# Substitutions in an antibody Fv against a Pseudomonas DUF7716 protein

The surface this antibody covers on its target, a DUF7716 domain-containing protein from Pseudomonas, runs along a helix and spreads onto a short strand and neighboring loops and helices. It mixes acidic side chains with aromatic and aliphatic ones and a few positive charges. All structures and binding effects described here are computed predictions, not measurements.

Target: MIRYKNFGSLLAEVDNLDKFGTLFACKSGWAEDPSNTEILLLLGDDELENLDESGNPVLANKYGASYFFDVEIFQSVIDLQRKNNSKSNVNDYIHAINYYLENDDFYEVT

Starting Fv: VH: QVQLVQSGAEVKKPGASVKVSCKASGYTFTNYDMNWMRQAPGQGLEWMGWIFPDGSGTTYADKFQGRVTFTLDTSISTAYMELSRLRSDDTAVYYCARPGEFIRVALAYWGQGTLVTVSS VL: DVVMTQSPLSLPVTLGQPASISCRSSQSLSTRQRNHLLHWYLQKPGQSPQLLIYLKKFRDSGVPDRFSGSGSGTDFTLKISRVEAEDVGVYYCMQSAQERPTFGQGTKLEIK

Predicted structure:
């Protein structure tokens, strides 16, 4: 398991994330202050398939985190935002992520 | 300009092996995985597998497991696909392909293809 | 592996008319946000495949806006609003939602 202290530290590593990993975050923390929310990267069957009764990884529950993104989808959201606006800041990425979470669809800058 | 240039057509007998090369230019070779596909005459595309740029990770489609090997030579920016114990139904055009810069999940750049003919 | 089934396999179309190509997966692609990991390729006669649509609906660079993609779950569609002569070739869908990508069997588009 890898712990990212905040969104910015995760974003700095986005290109190096293991695409088979899964990201977990506190939903209320992300809703209130996404920039400063800790994000967990879980890898492999021993971390991802050791589940509680609700189907959430036991390791994610230890830190109050629930499913956020598969790494591959997170990377696709960031990649598309970079393509659409090469000068994106952290808030632009947060907007694209929140759009995906709310709409199950990618944000399109026109 | 991203280019993937493959080795020329080959004719092989059943039981032999073939090694197809894919020379990359116009980008940092180690930043992108290399995918291999094939297409039998008059047939559709078939994914054979991929290799990570540093050679640390490789995945083969189940159908080819045990017969195919992917390698890289980073000093000359070249990927290789070797298929052993060839059969007549391995006759196909073999392609290398690389993901896009902003679309890692889709194959944006393709080699020109290499025809491998396996005949007795 | 996920089986991708295209229909029709042969699609003769009159120039200027719309065309629609269907791609169906043997398993839902909606699991864990993966419903967008469906891509379309065009192989023009005598050429290598070229990326056409990625992430279900986004056109690759240089692809005309008469091409559009849609779908969810198991059912995906590529539409061409007005077929032109340069659109002739074989269209393939590809899923990358699972560890091992798979292609559909192809749809050959021809001008009547």

Numbering is sequential along each chain, and antibody residues are marked heavy or light. Each mutant is built on and compared with the parent, the best design so far.

## Light Q33L

This mutant is predicted to underperform the parent by a wide margin. In CDR-L1, light Q33 lies against target Y67, F69, I73 and Y100 and hydrogen bonds to Y67 and the F68 backbone. Leucine cannot make those side-chain bonds, a plausible cause, though the mutant has no reliable modelled pose to inspect.

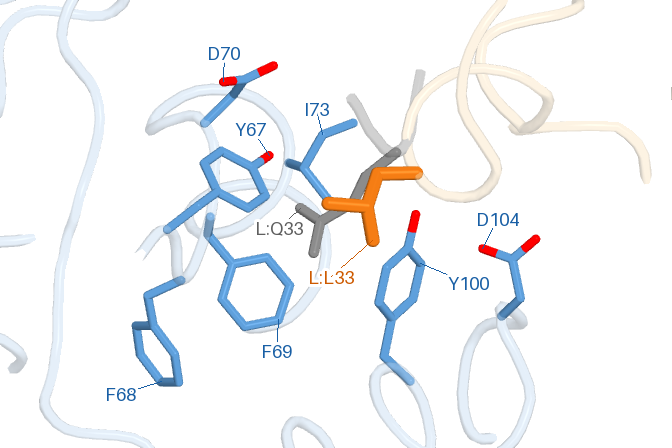
Light Q33L near target Y67, F69, I73 and Y100, with the old side chain gray, the new one orange and target residues blue. Throughout, dashed lines are the polar contacts of just the one model drawn; some don't hold up in repeat predictions, and the text doesn't count them.

## Light Q33K

Predicted affinity with light Q33K is essentially unaltered. Lysine gives up the contacts with the target strand and I73, keeps those with target Y100 and forms a salt bridge to target D104. The new charge pair may offset what is lost. The parent keeps its glutamine.

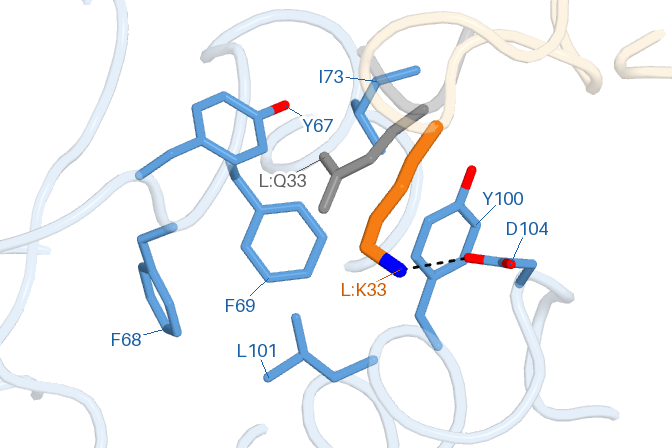
Light Q33K beside target Y67, Y100 and D104.

## Light R32G

With light R32G, predicted binding improves over the parent. The CDR-L1 arginine forms a salt bridge with target D70, whereas glycine makes no lasting contact, so the contacts do not explain the gain. Glycine may let the loop settle more comfortably. The substitution is carried forward.

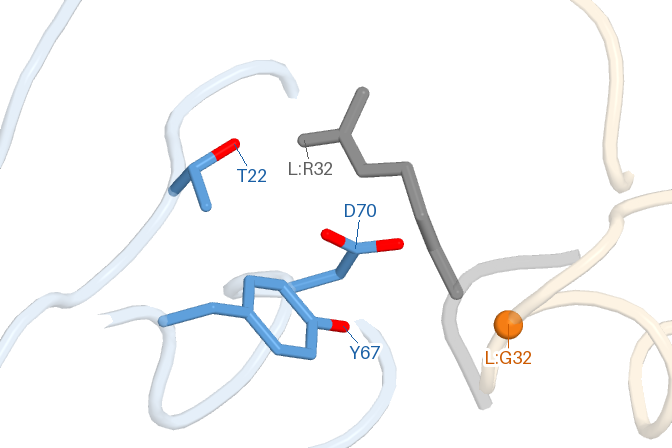
Light R32G near target T22, Y67 and D70.

## Light F58Y/R59I

For the binder carrying light F58Y/R59I, modelled association is strongly disfavored relative to the parent. In CDR-L2, tyrosine adds hydrogen bonds to target D105 and E108 but loses phenylalanine's packing against target L80. Isoleucine drops arginine's glancing contact with target K83, and light H36 no longer rests on target D105. Either substitution could be responsible, and neither is kept.

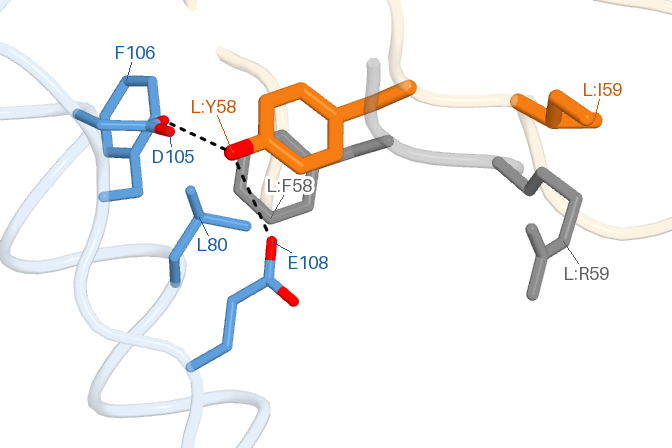
Light F58Y/R59I with target L80, D105, F106 and E108.

## Light Q33N

Light Q33N is a large loss for predicted binding. The parent's glutamine hydrogen bonds to target Y67 and the backbone of target F68 and D70. Asparagine has the same amide one carbon closer to the main chain and may fall short of these partners, although its complex cannot be placed with confidence.

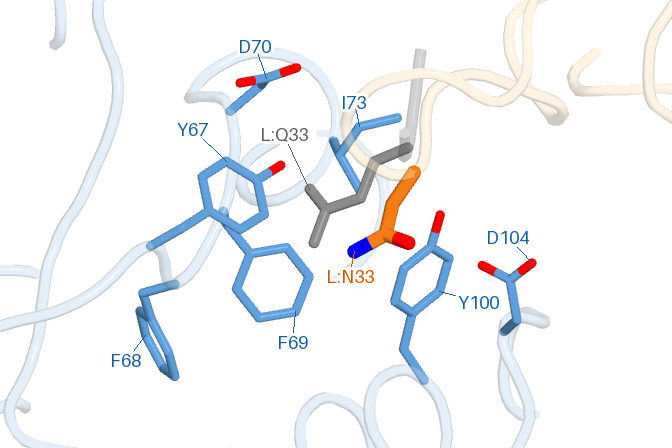
Light Q33N beside target Y67, F68, F69 and D70.

## Light R100P

This mutant is predicted to outperform the parent. Neither arginine nor proline at this CDR-L3 position touches the target consistently, so the benefit is presumably indirect. Proline restricts the backbone and might steady the loop. Light R100P joins R32G in the parent.

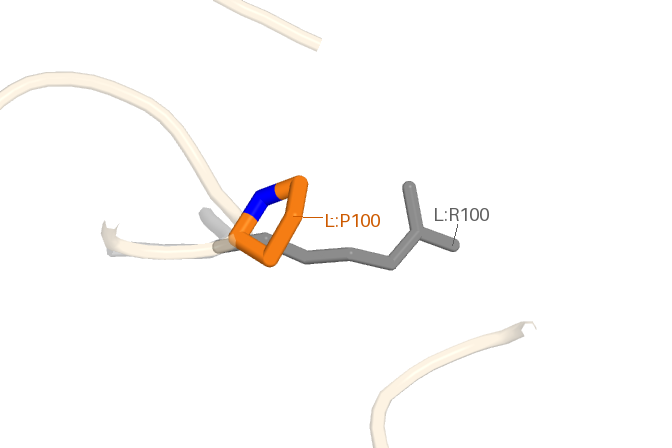
Light R100P, with no target residue close enough to be drawn.

## Heavy R104Y

Predicted affinity with heavy R104Y is severely compromised. The CDR-H3 arginine forms salt bridges with target D15 and D79 and leans on target Q75, despite the like charge of target R82 nearby. The mutant yields no dependable pose, probably because neutral tyrosine cannot replace those charge pairs.

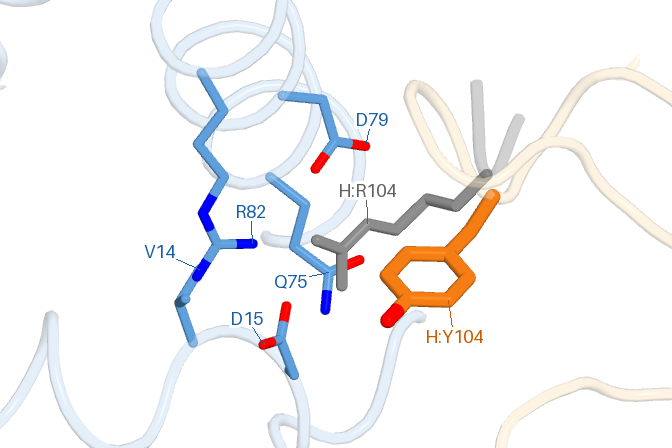
Heavy R104Y laid onto the parent's pose, near target D15, Q75, D79 and R82.

## Heavy R104S/light F58R

With heavy R104S/light F58R, computed binding deteriorates sharply, and the docking becomes uncertain. Serine lacks the reach and charge to bridge target D15 and D79, while the new arginine puts a charge where phenylalanine meets the nonpolar target L80 and F106. Both could hurt, but their effects cannot be separated.

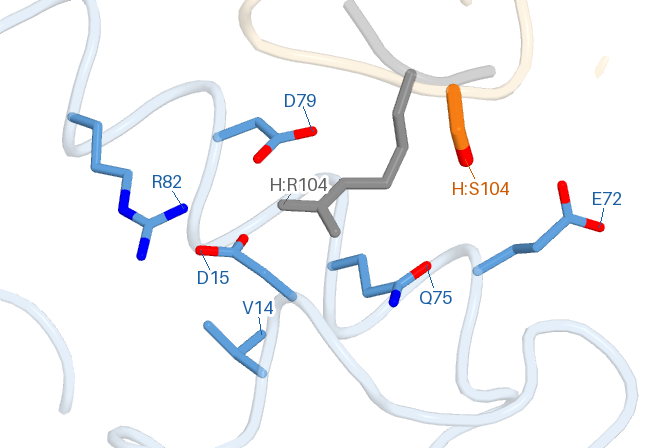
Heavy R104S laid onto the parent's pose, near target D15, Q75 and D79.

## Heavy F102W

For the binder carrying heavy F102W, predicted association is strongly disfavored. At this CDR-H3 position, both rings lie against target R82 and K83, so the contacts leave the drop unexplained. The bulkier indole may fit the helix surface less well.

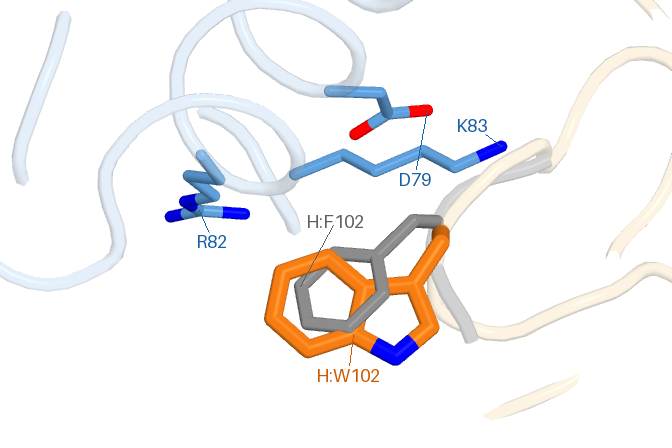
Heavy F102W beside target D79, R82 and K83.

## Light R59F

Light R59F is a major loss for predicted binding. The CDR-L2 arginine only grazes target K83, yet with phenylalanine no convincing complex emerges. Since the mutant containing light R59I also fares badly, arginine may support the loop in a way that hydrophobic residues do not.

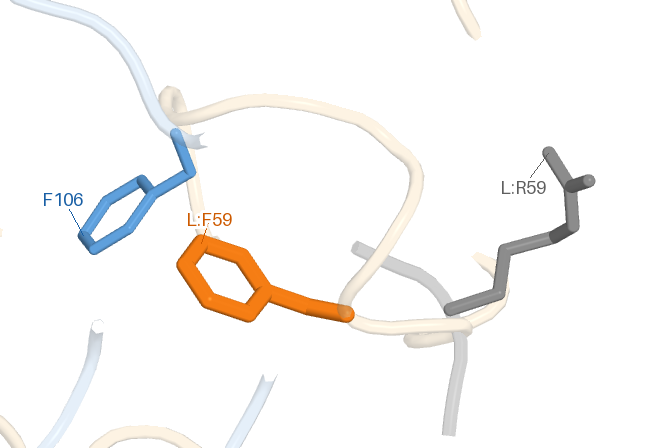
Light R59F with target F106.

## Light F58I

This mutant outperforms the parent in the prediction. Isoleucine keeps phenylalanine's contact with target E108 but not those with target L80 and F106. Nearby, light L55 gains packing against target S76, and light K57 against target D105.

Polar links disappear as well: the salt bridges from heavy D33 to target K19 and from light K57 to target E108, and the hydrogen bond from light Y54 to target K83. The smaller side chain may let CDR-L2 seat differently, though the contacts alone do not account for the gain. This mutant becomes the parent.

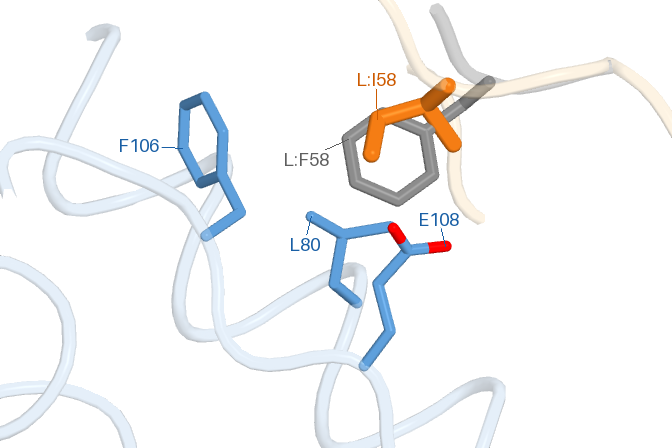
Light F58I near target L80, F106 and E108.

## Heavy R104N/light S61K

Expected affinity with heavy R104N/light S61K is badly compromised, and no trustworthy pose results. Asparagine cannot reproduce arginine's salt bridges to target D15 and D79. In CDR-L2, lysine brings a positive charge to where serine brushes target K83, inviting repulsion. The other heavy R104 mutants suggest that losing arginine could suffice, but light S61K is not tested alone.

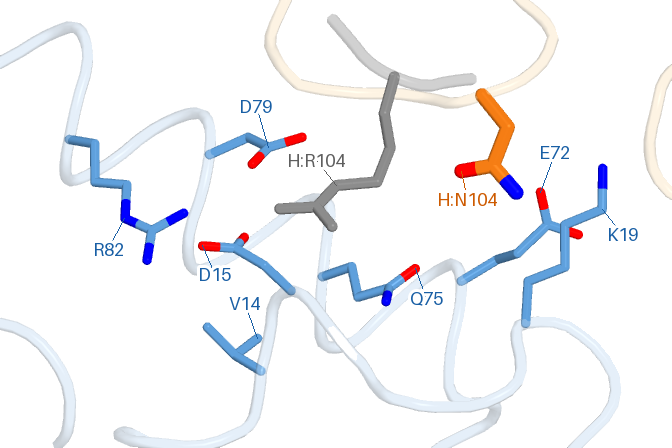
Heavy R104N laid onto the parent's pose, near target D15, D79 and R82.

## Light K57V/I58L

With light K57V/I58L, modelled binding improves over the parent. Valine trades lysine's salt bridge to target D105 for packing against target F106. Leucine keeps the contact with target E108 and also reaches target L80 and F106, while light Y54 loses touch with L80. Aliphatic side chains appear to suit this nonpolar patch, although neither substitution can take the credit alone. Both are carried forward.

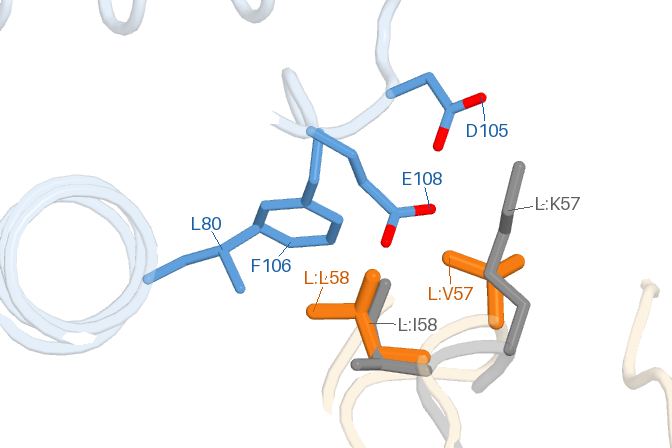
Light K57V/I58L with target L80, D105, F106 and E108.

## Light Q33N on the current parent

For the binder carrying light Q33N in this background, predicted association is strongly disfavored. Asparagine still hydrogen bonds to target Y67 and sits against target Y67, I73 and Y100. It loses glutamine's packing with target F69 and its bonds to the F68 and D70 backbone, which supports the idea that side-chain length matters here.

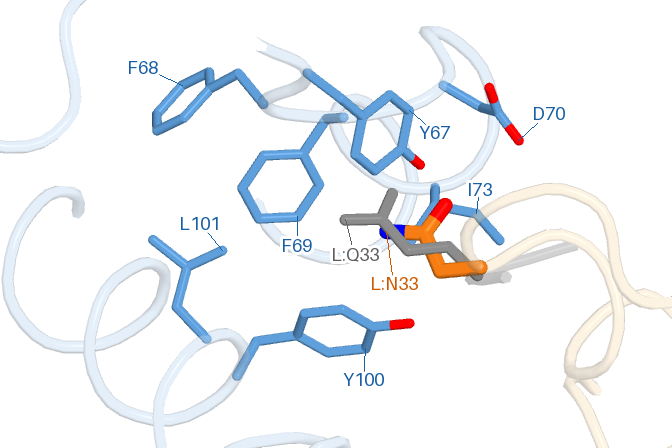
Light Q33N near target Y67, F68, F69, D70 and Y100.

## Light L37V

Light L37V is a large loss for computed binding. The CDR-L1 leucine rests against target I73. Valine is shorter and branches closer to the backbone, so it may leave a gap or disturb the loop, but the mutant's pose is too uncertain to tell.

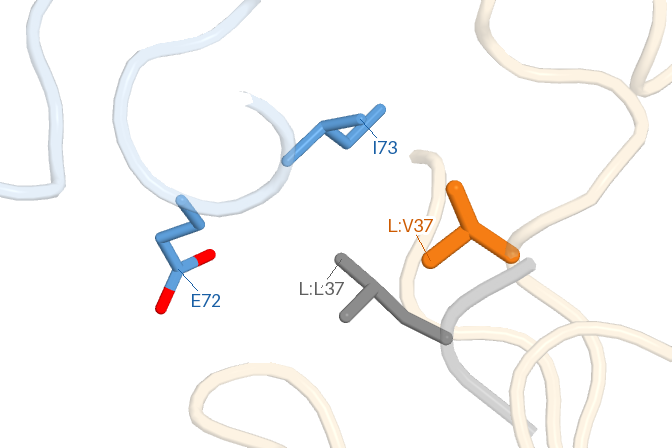
Light L37V beside target E72 and I73.

## Heavy R104Y on the current parent

This mutant is predicted to fall far below the parent. Arginine still pairs with target D15 and D79, and tyrosine again gives no reliable pose. The changes in CDR-L2 do not appear to make that charge dispensable.

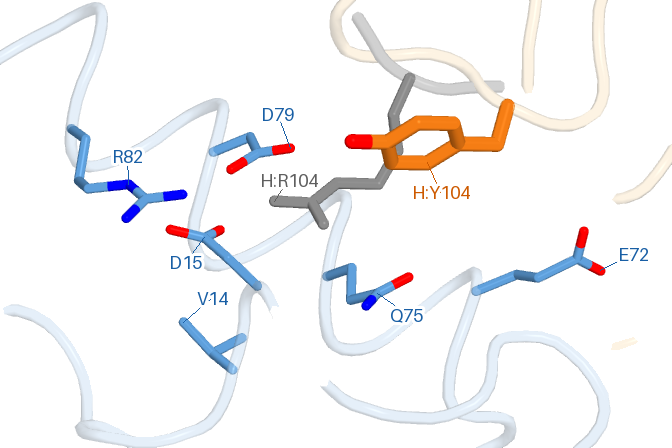
Heavy R104Y near target D15, Q75, D79 and R82.

## The resulting design

The best design of the series carries light R32G/K57V/F58L/R100P and is predicted to bind far better than the starting Fv.

Final Fv: VH: QVQLVQSGAEVKKPGASVKVSCKASGYTFTNYDMNWMRQAPGQGLEWMGWIFPDGSGTTYADKFQGRVTFTLDTSISTAYMELSRLRSDDTAVYYCARPGEFIRVALAYWGQGTLVTVSS VL: DVVMTQSPLSLPVTLGQPASISCRSSQSLSTGQRNHLLHWYLQKPGQSPQLLIYLKVLRDSGVPDRFSGSGSGTDFTLKISRVEAEDVGVYYCMQSAQEPPTFGQGTKLEIK

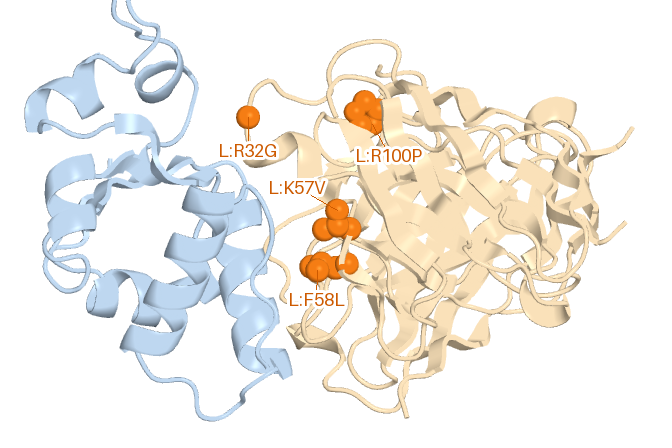
The whole final complex, with the target pale blue, the binder pale orange and side chains that differ from the start as orange spheres.

## What this target wants from a binder

The predictions favor arginine at heavy 104, bridging target D15 and D79, and a long polar side chain at light 33. Glutamine there reaches the backbone of the target strand, and lysine does about as well in the starting design, where it pairs with target D104.

Around these anchors, they favor hydrophobic residues of the appropriate size: phenylalanine at heavy 102 against target R82 and K83, leucine at light 37 against target I73, and valine and leucine at light 57 and 58 over the patch formed by target L80 and F106. Glycine at light 32 and proline at light 100 are preferred without steady contact, perhaps through loop shape.

The predictions argue against removing the charge at heavy 104, enlarging heavy 102 to tryptophan, shortening light 37 to valine, placing leucine or asparagine at light 33, or making light 59 hydrophobic.